User: A lone tyrosine stands out among the mostly small side chains at this site on the target, a tail assembly chaperone E/41/14-like protein from Hyphomicrobiales. How does this 93-residue minibinder meet it?

Target: MTTVTLSKPISHGDKEITSLTFHEPTVGDLIAGETVGGASKTGQVAATLAAMADIPYPVFKTISARDFIRIDRDTKDLVGNVEQDGTK

Starting binder: MSLAELVTLIRRIIRLVRAGLPAKQIRFIVEFALSEARELASDGEVREAVAEVDRELRAFRDGTPEERRRLIRALRRLKRLVEREDRRRRASQ

Predicted structure:
Amino acid sequence: MTTVTLSKPISHGDKEITSLTFHEPTVGDLIAGETVGGASKTGQVAATLAAMADIPYPVFKTISARDFIRIDRDTKDLVGNVEQDGTK
Amino acid sequence: MSLAELVTLIRRIIRLVRAGLPAKQIRFIVEFALSEARELASDGEVREAVAEVDRELRAFRDGTPEERRRLIRALRRLKRLVEREDRRRRASQ
């Protein structure tokens, strides 16, 4: 599991979300992300991350782009898509 | 998204329910489709079909054949009604 603190909180109903916790995806999570995320790669990645965080995709879509980029980077070990660590 | 894209999404969801996608992921994808249907469609029968899918989703626990049949039946009705609304809107253009 990986927990990421949002630099800009988001809202889910009346609740404010300041951090998200991502589980290792199952194949089912990958399928759900592909199904919901539409044609774009970014949409599918975002939808998969929403499934891994157990929040609705429309809610996840309101995170800042900066937070999204950090989340994508910080969750790579969960999905096995690890780039070589050639920069620090 | 468009009503036509919503029809395609619902069709795909029905296939995944048949294929045995686990309840957690079914809830995730069906809830998204319901959110889109509420946003995109204005027909009263579509709203009733949305409520029916929502009820069957709440009863969908173990993914038994009967639970899957009921959810699929509700999804098919929703799909037909969204298709009908899409056709009506296009015919009025």

Advisor: Every structure and binding outcome here is computed, not measured. The tyrosine, target Y57, belongs to a largely nonpolar surface with A32, V36, A50, A51 and P58. The binder's second helix lays F28, I29 and F32 against it, while K24 and Q25 reach target D54 and D29, respectively. From the binder's first helix and a loop, L9, R12, L16 and L21 cover target I31 and T35.

User: Each mutant changes one binder residue in the working design, the best so far. Does F28->A raise, lower or preserve binding?

Advisor: It lowers predicted binding sharply. Binder F28 rests on target A32, V36, A50 and A51, and with alanine the binder has no reliable placement on the target. A methyl group probably leaves too much of that surface uncovered. F28 stays.

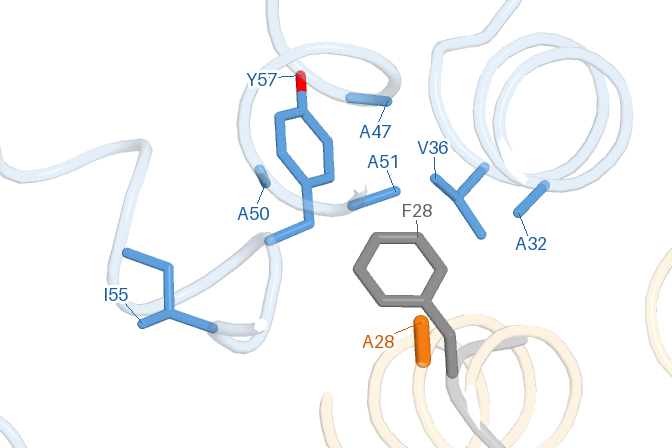
F28->A near target A32, V36, A50 and A51, with the old side chain gray, the new one orange and target residues blue. These views use one predicted model apiece and draw its polar contacts as dashes; some don't hold up in repeat predictions, and the text doesn't count them.

User: True or false: with L9->M, the binder no longer binds as well as the working design.

Advisor: False; it is predicted to bind better. In the first helix, leucine lies against target T35, whereas methionine only grazes T35 and V36. A longer, flexible side chain may settle more easily here, though such light contacts do not explain the gain. M9 joins the working design.

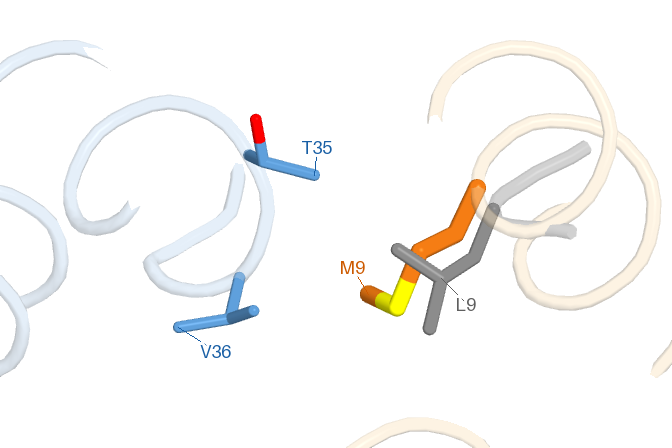
L9->M beside target T35 and V36.

User: Is I13->N something I'd regret ordering?

Advisor: Probably; modelled binding gets worse. Both side chains merely brush target T35 from the first helix, so the contacts offer no explanation. Isoleucine may support the binder's own hydrophobic packing in a way a polar amide cannot. I13 is kept.

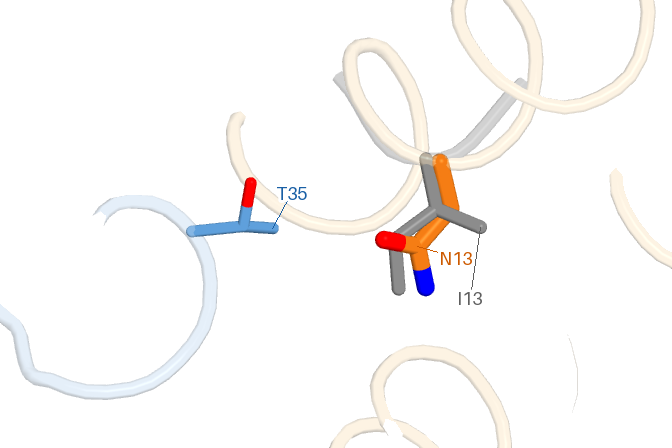
I13->N beside target T35.

User: Will K24->E let the binder engage the target more strongly?

Advisor: No, less strongly, by prediction. Binder K24, in the second helix, forms a salt bridge with target D54. Glutamate puts a negative charge near that same aspartate, presumably turning attraction into repulsion. The lysine remains.

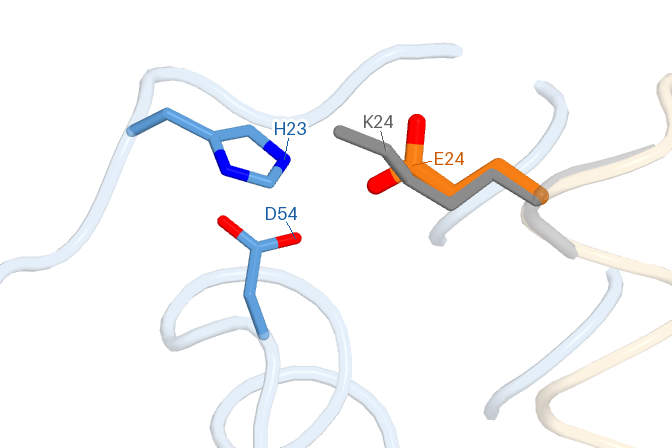
K24->E with target H23 and D54.

User: Is the R12->I mutant worse at binding than the working design?

Advisor: Yes, it is predicted to be far worse. In the working design, R12 extends from the first helix to lie on target E34 and T35, forming a salt bridge with E34. Isoleucine just skims T35. The loss of both reach and charge likely matters, so R12 stays.

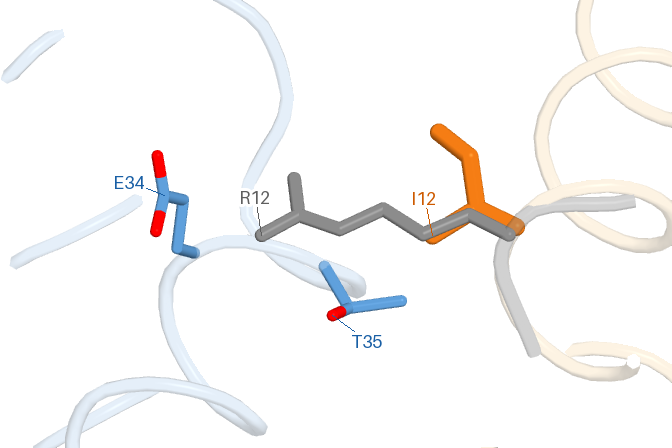
R12->I facing target E34 and T35.

User: Does I29->N raise, lower or preserve binding?

Advisor: It lowers computed binding by a wide margin. Asparagine meets the same target residues as isoleucine: A32, T35 and V36. The likely problem is chemistry, since an amide pressed against mostly nonpolar groups gives up its hydrogen bonds to water with little in return. I29 is retained.

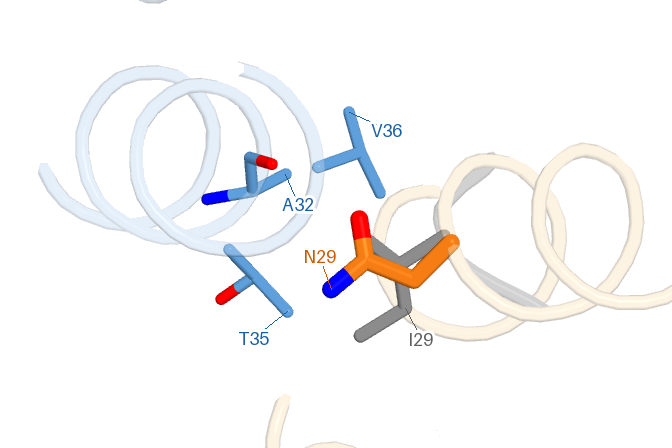
I29->N against target A32, T35 and V36.

User: True or false: S35->H leaves the binder binding less well.

Advisor: False; the prediction is that it binds better. Serine, further along the second helix, hardly reaches target P58, while histidine sits against it. A flat ring makes a good partner for proline's ring, which plausibly accounts for the gain. H35 is carried forward alongside M9.

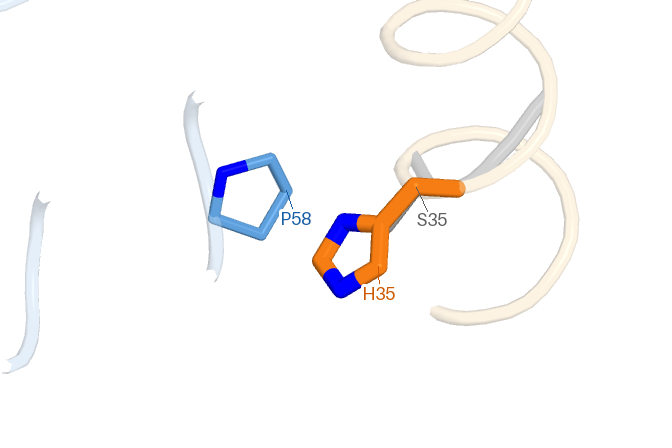
S35->H next to target P58.

User: Would I regret ordering Q25->N?

Advisor: No, it improves predicted binding. Binder Q25 touches target G28 and A32 and hydrogen bonds to D29. Asparagine, one carbon shorter, gives up A32 but keeps the other contacts and adds a hydrogen bond to the G28 backbone, which glycine leaves accessible. Binder K24 also gains a salt bridge with target D29. The shorter amide seems to fit this polar patch better, and N25 enters the working design.

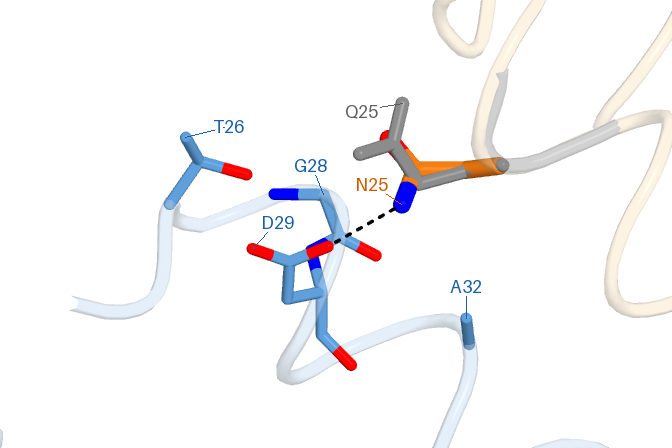
Q25->N with target T26, G28, D29 and A32.

User: Will F28->I make the binder hold the target more tightly?

Advisor: No, it is expected to hold far less tightly. The phenyl ring now spans target A32, V36, A50, A51 and Y57, and isoleucine keeps only A51. Binder L16 also loses contact with target T35. Being hydrophobic is apparently not enough without the ring's breadth, so F28 stays.

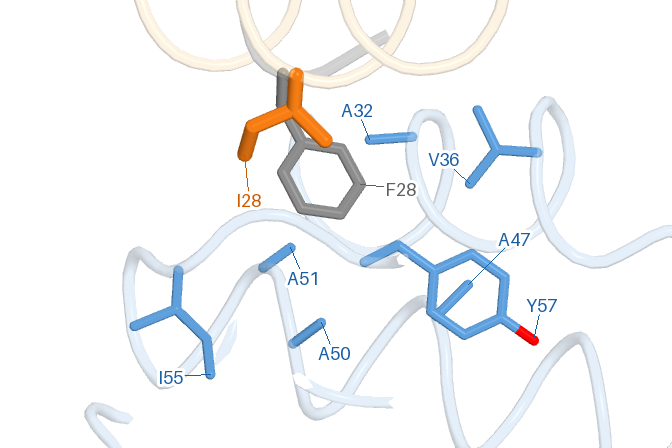
F28->I among target A32, V36, A50, A51 and Y57.

User: Is the I13->K mutant a worse binder than the working design?

Advisor: Yes, much worse in the predictions. Lysine makes fuller contact with target T35 than isoleucine does, so the amount of contact does not explain it. As with asparagine, a polar group may be unwelcome where the binder needs hydrophobic packing. Isoleucine keeps its place.

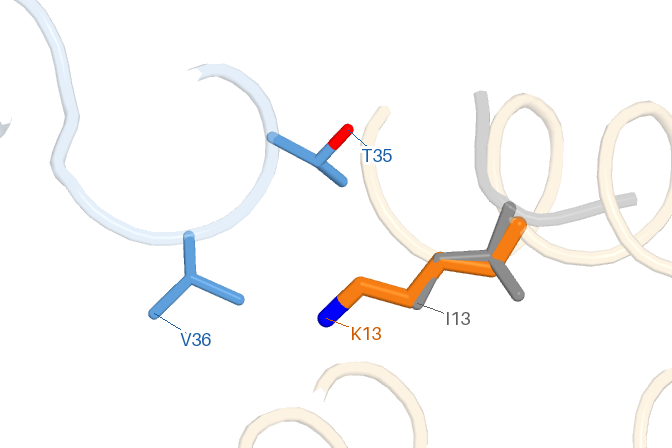
I13->K near target T35 and V36.

User: What does F28->R do to binding: raise, lower or preserve it?

Advisor: It lowers it greatly, as modelled. Arginine touches target A51 and hydrogen bonds to the backbone of I55, but abandons A32, V36, A50 and Y57. That bond evidently cannot repay the lost nonpolar cover, and a charge probably suits this surface poorly. The change is dropped.

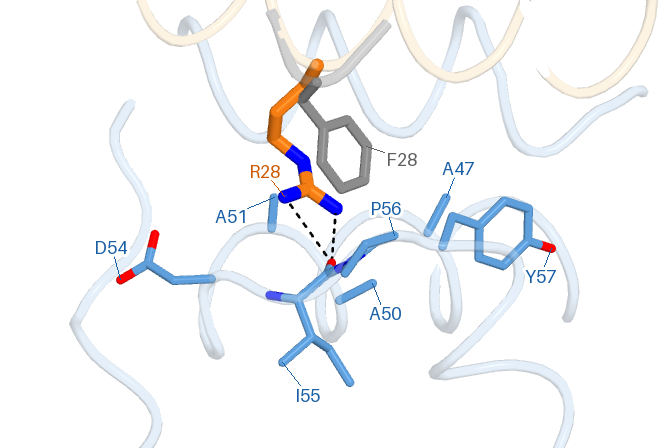
F28->R near target A50, A51, I55 and Y57.

User: True or false: with I29->L, the binder no longer binds as well.

Advisor: True, it is predicted to bind less well, though the drop is smaller than with asparagine. Leucine keeps target A32 and T35 but misses V36, and binder L16 comes away from target T35. The two side chains are isomers, which suggests that isoleucine's branch near the backbone gives the better fit. I29 stays.

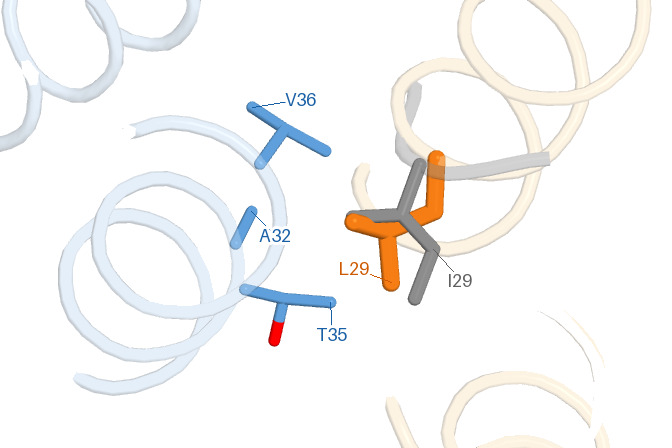
I29->L against target A32, T35 and V36.

User: Is N25->L an order I'd regret?

Advisor: Probably; computed binding weakens. Leucine lies against target G28 and D29 but cannot make asparagine's hydrogen bonds to them. Binder K24 also loses its salt bridge with target D29, and binder L21 its contact with target I31. This spot appears to need a polar partner, so N25 remains.

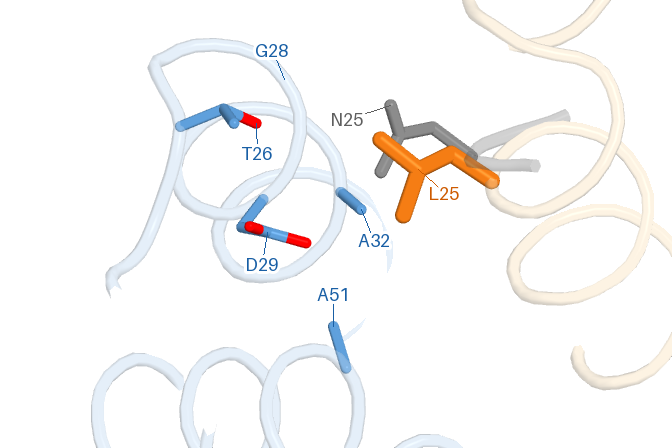
N25->L beside target G28 and D29.

User: Will F28->W let the binder engage the target more strongly?

Advisor: No, about as strongly, according to the prediction. Tryptophan keeps all of phenylalanine's partners, reaches target A47 and hydrogen bonds to the backbone of target I55. There seems to be room for a larger aromatic ring, but the extra contacts bring no clear benefit. The working design keeps F28.

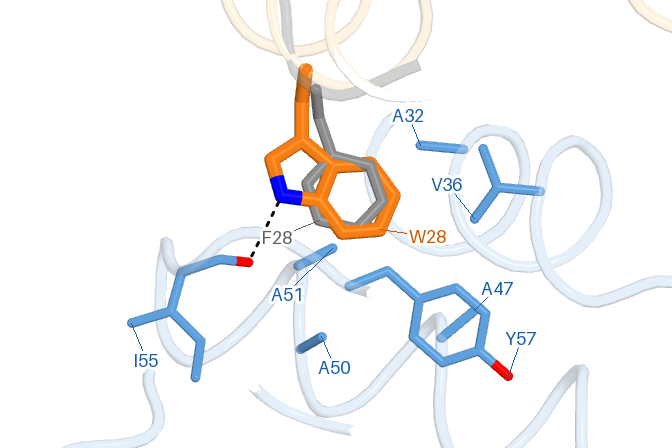
F28->W among target A32, V36, A47, A50, A51, I55 and Y57.

User: Does the F28->L mutant bind worse than the working design?

Advisor: Yes, its predicted binding is worse. Like isoleucine, leucine retains only target A51, losing A32, V36, A50 and Y57, which again points to a need for a broad ring. The contacts do not show why it suffers less than isoleucine. Phenylalanine stays.

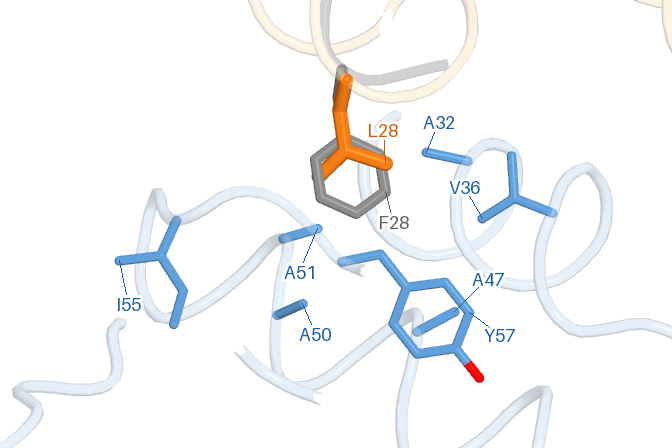
F28->L among target A32, V36, A50, A51 and Y57.

User: Does K24->R raise, lower or preserve binding?

Advisor: It preserves modelled binding. Lysine bridges target D29 and D54 and hydrogen bonds to H23. Arginine keeps both salt bridges and trades the H23 bond for one to the backbone of target A51. Given the glutamate result, positive charge appears to be what counts. K24 is kept.

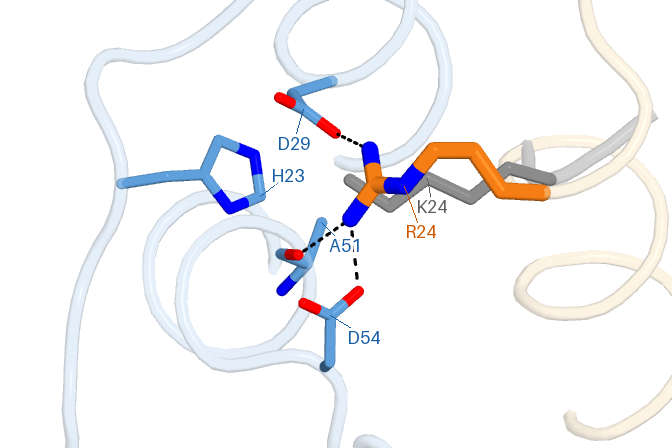
K24->R with target H23, D29, A51 and D54.

User: True or false: after L16->I, the binder no longer binds as well as the working design.

Advisor: False; it is expected to bind about as well. Either side chain covers target I31 and T35 from the first helix, and the mutant adds a contact between binder L21 and target G28. This position seems to accept either shape. With no clear gain, L16 stays.

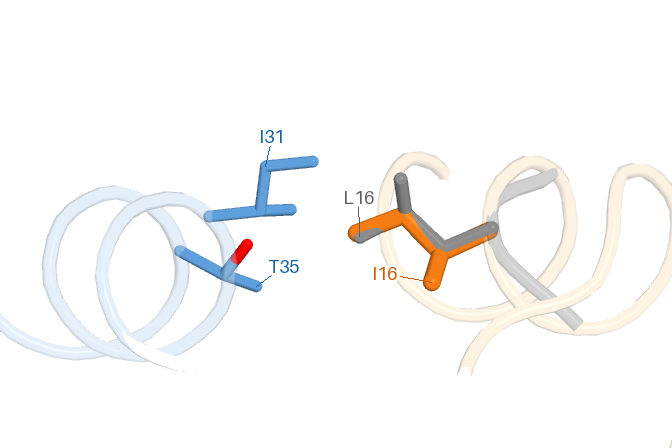
L16->I against target I31 and T35.

User: Which design comes out best overall?

Advisor: The one carrying L9->M, Q25->N and S35->H. It is predicted to bind far better than the starting binder, and its interface is modelled with confidence.

Final binder: MSLAELVTMIRRIIRLVRAGLPAKNIRFIVEFALHEARELASDGEVREAVAEVDRELRAFRDGTPEERRRLIRALRRLKRLVEREDRRRRASQ

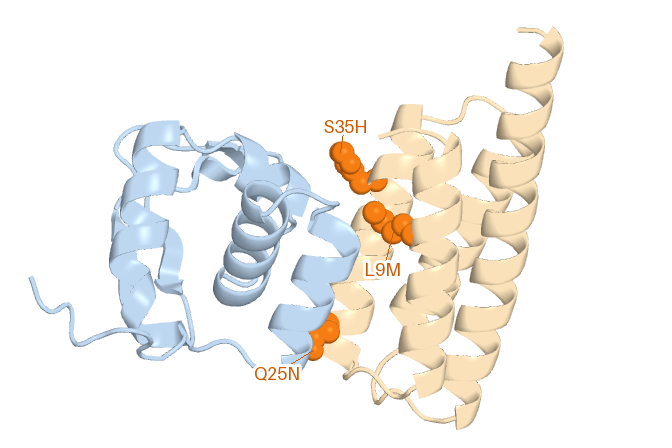
The final complex, with the target pale blue, the binder pale orange and side chains that differ from the start as orange spheres.

User: What does this target want from a binder?

Advisor: The predictions favor a nonpolar center presented by the binder's second helix. Position 28 needs a broad aromatic ring, phenylalanine or tryptophan, over target A32, V36, A50, A51 and Y57. Position 29 does best with isoleucine against target A32, T35 and V36. Binder F32, never varied, covers target V36, Y57 and P58, and histidine beats serine at 35, against target P58.

At the acidic edge, they favor lysine or arginine at binder position 24 for target D29 and D54, and asparagine at 25 for target D29 and the G28 backbone.

In the first helix, they favor methionine at 9, near target V36, isoleucine at 13, and leucine or isoleucine at 16, over target I31 and T35. Arginine is preferred to isoleucine at 12, although its salt bridge with target E34 is not among the final model's contacts.

The choices to avoid are small, aliphatic or charged side chains at 28, polar ones at 13, asparagine or leucine at 29, a negative charge at 24, and a side chain that cannot hydrogen bond at 25.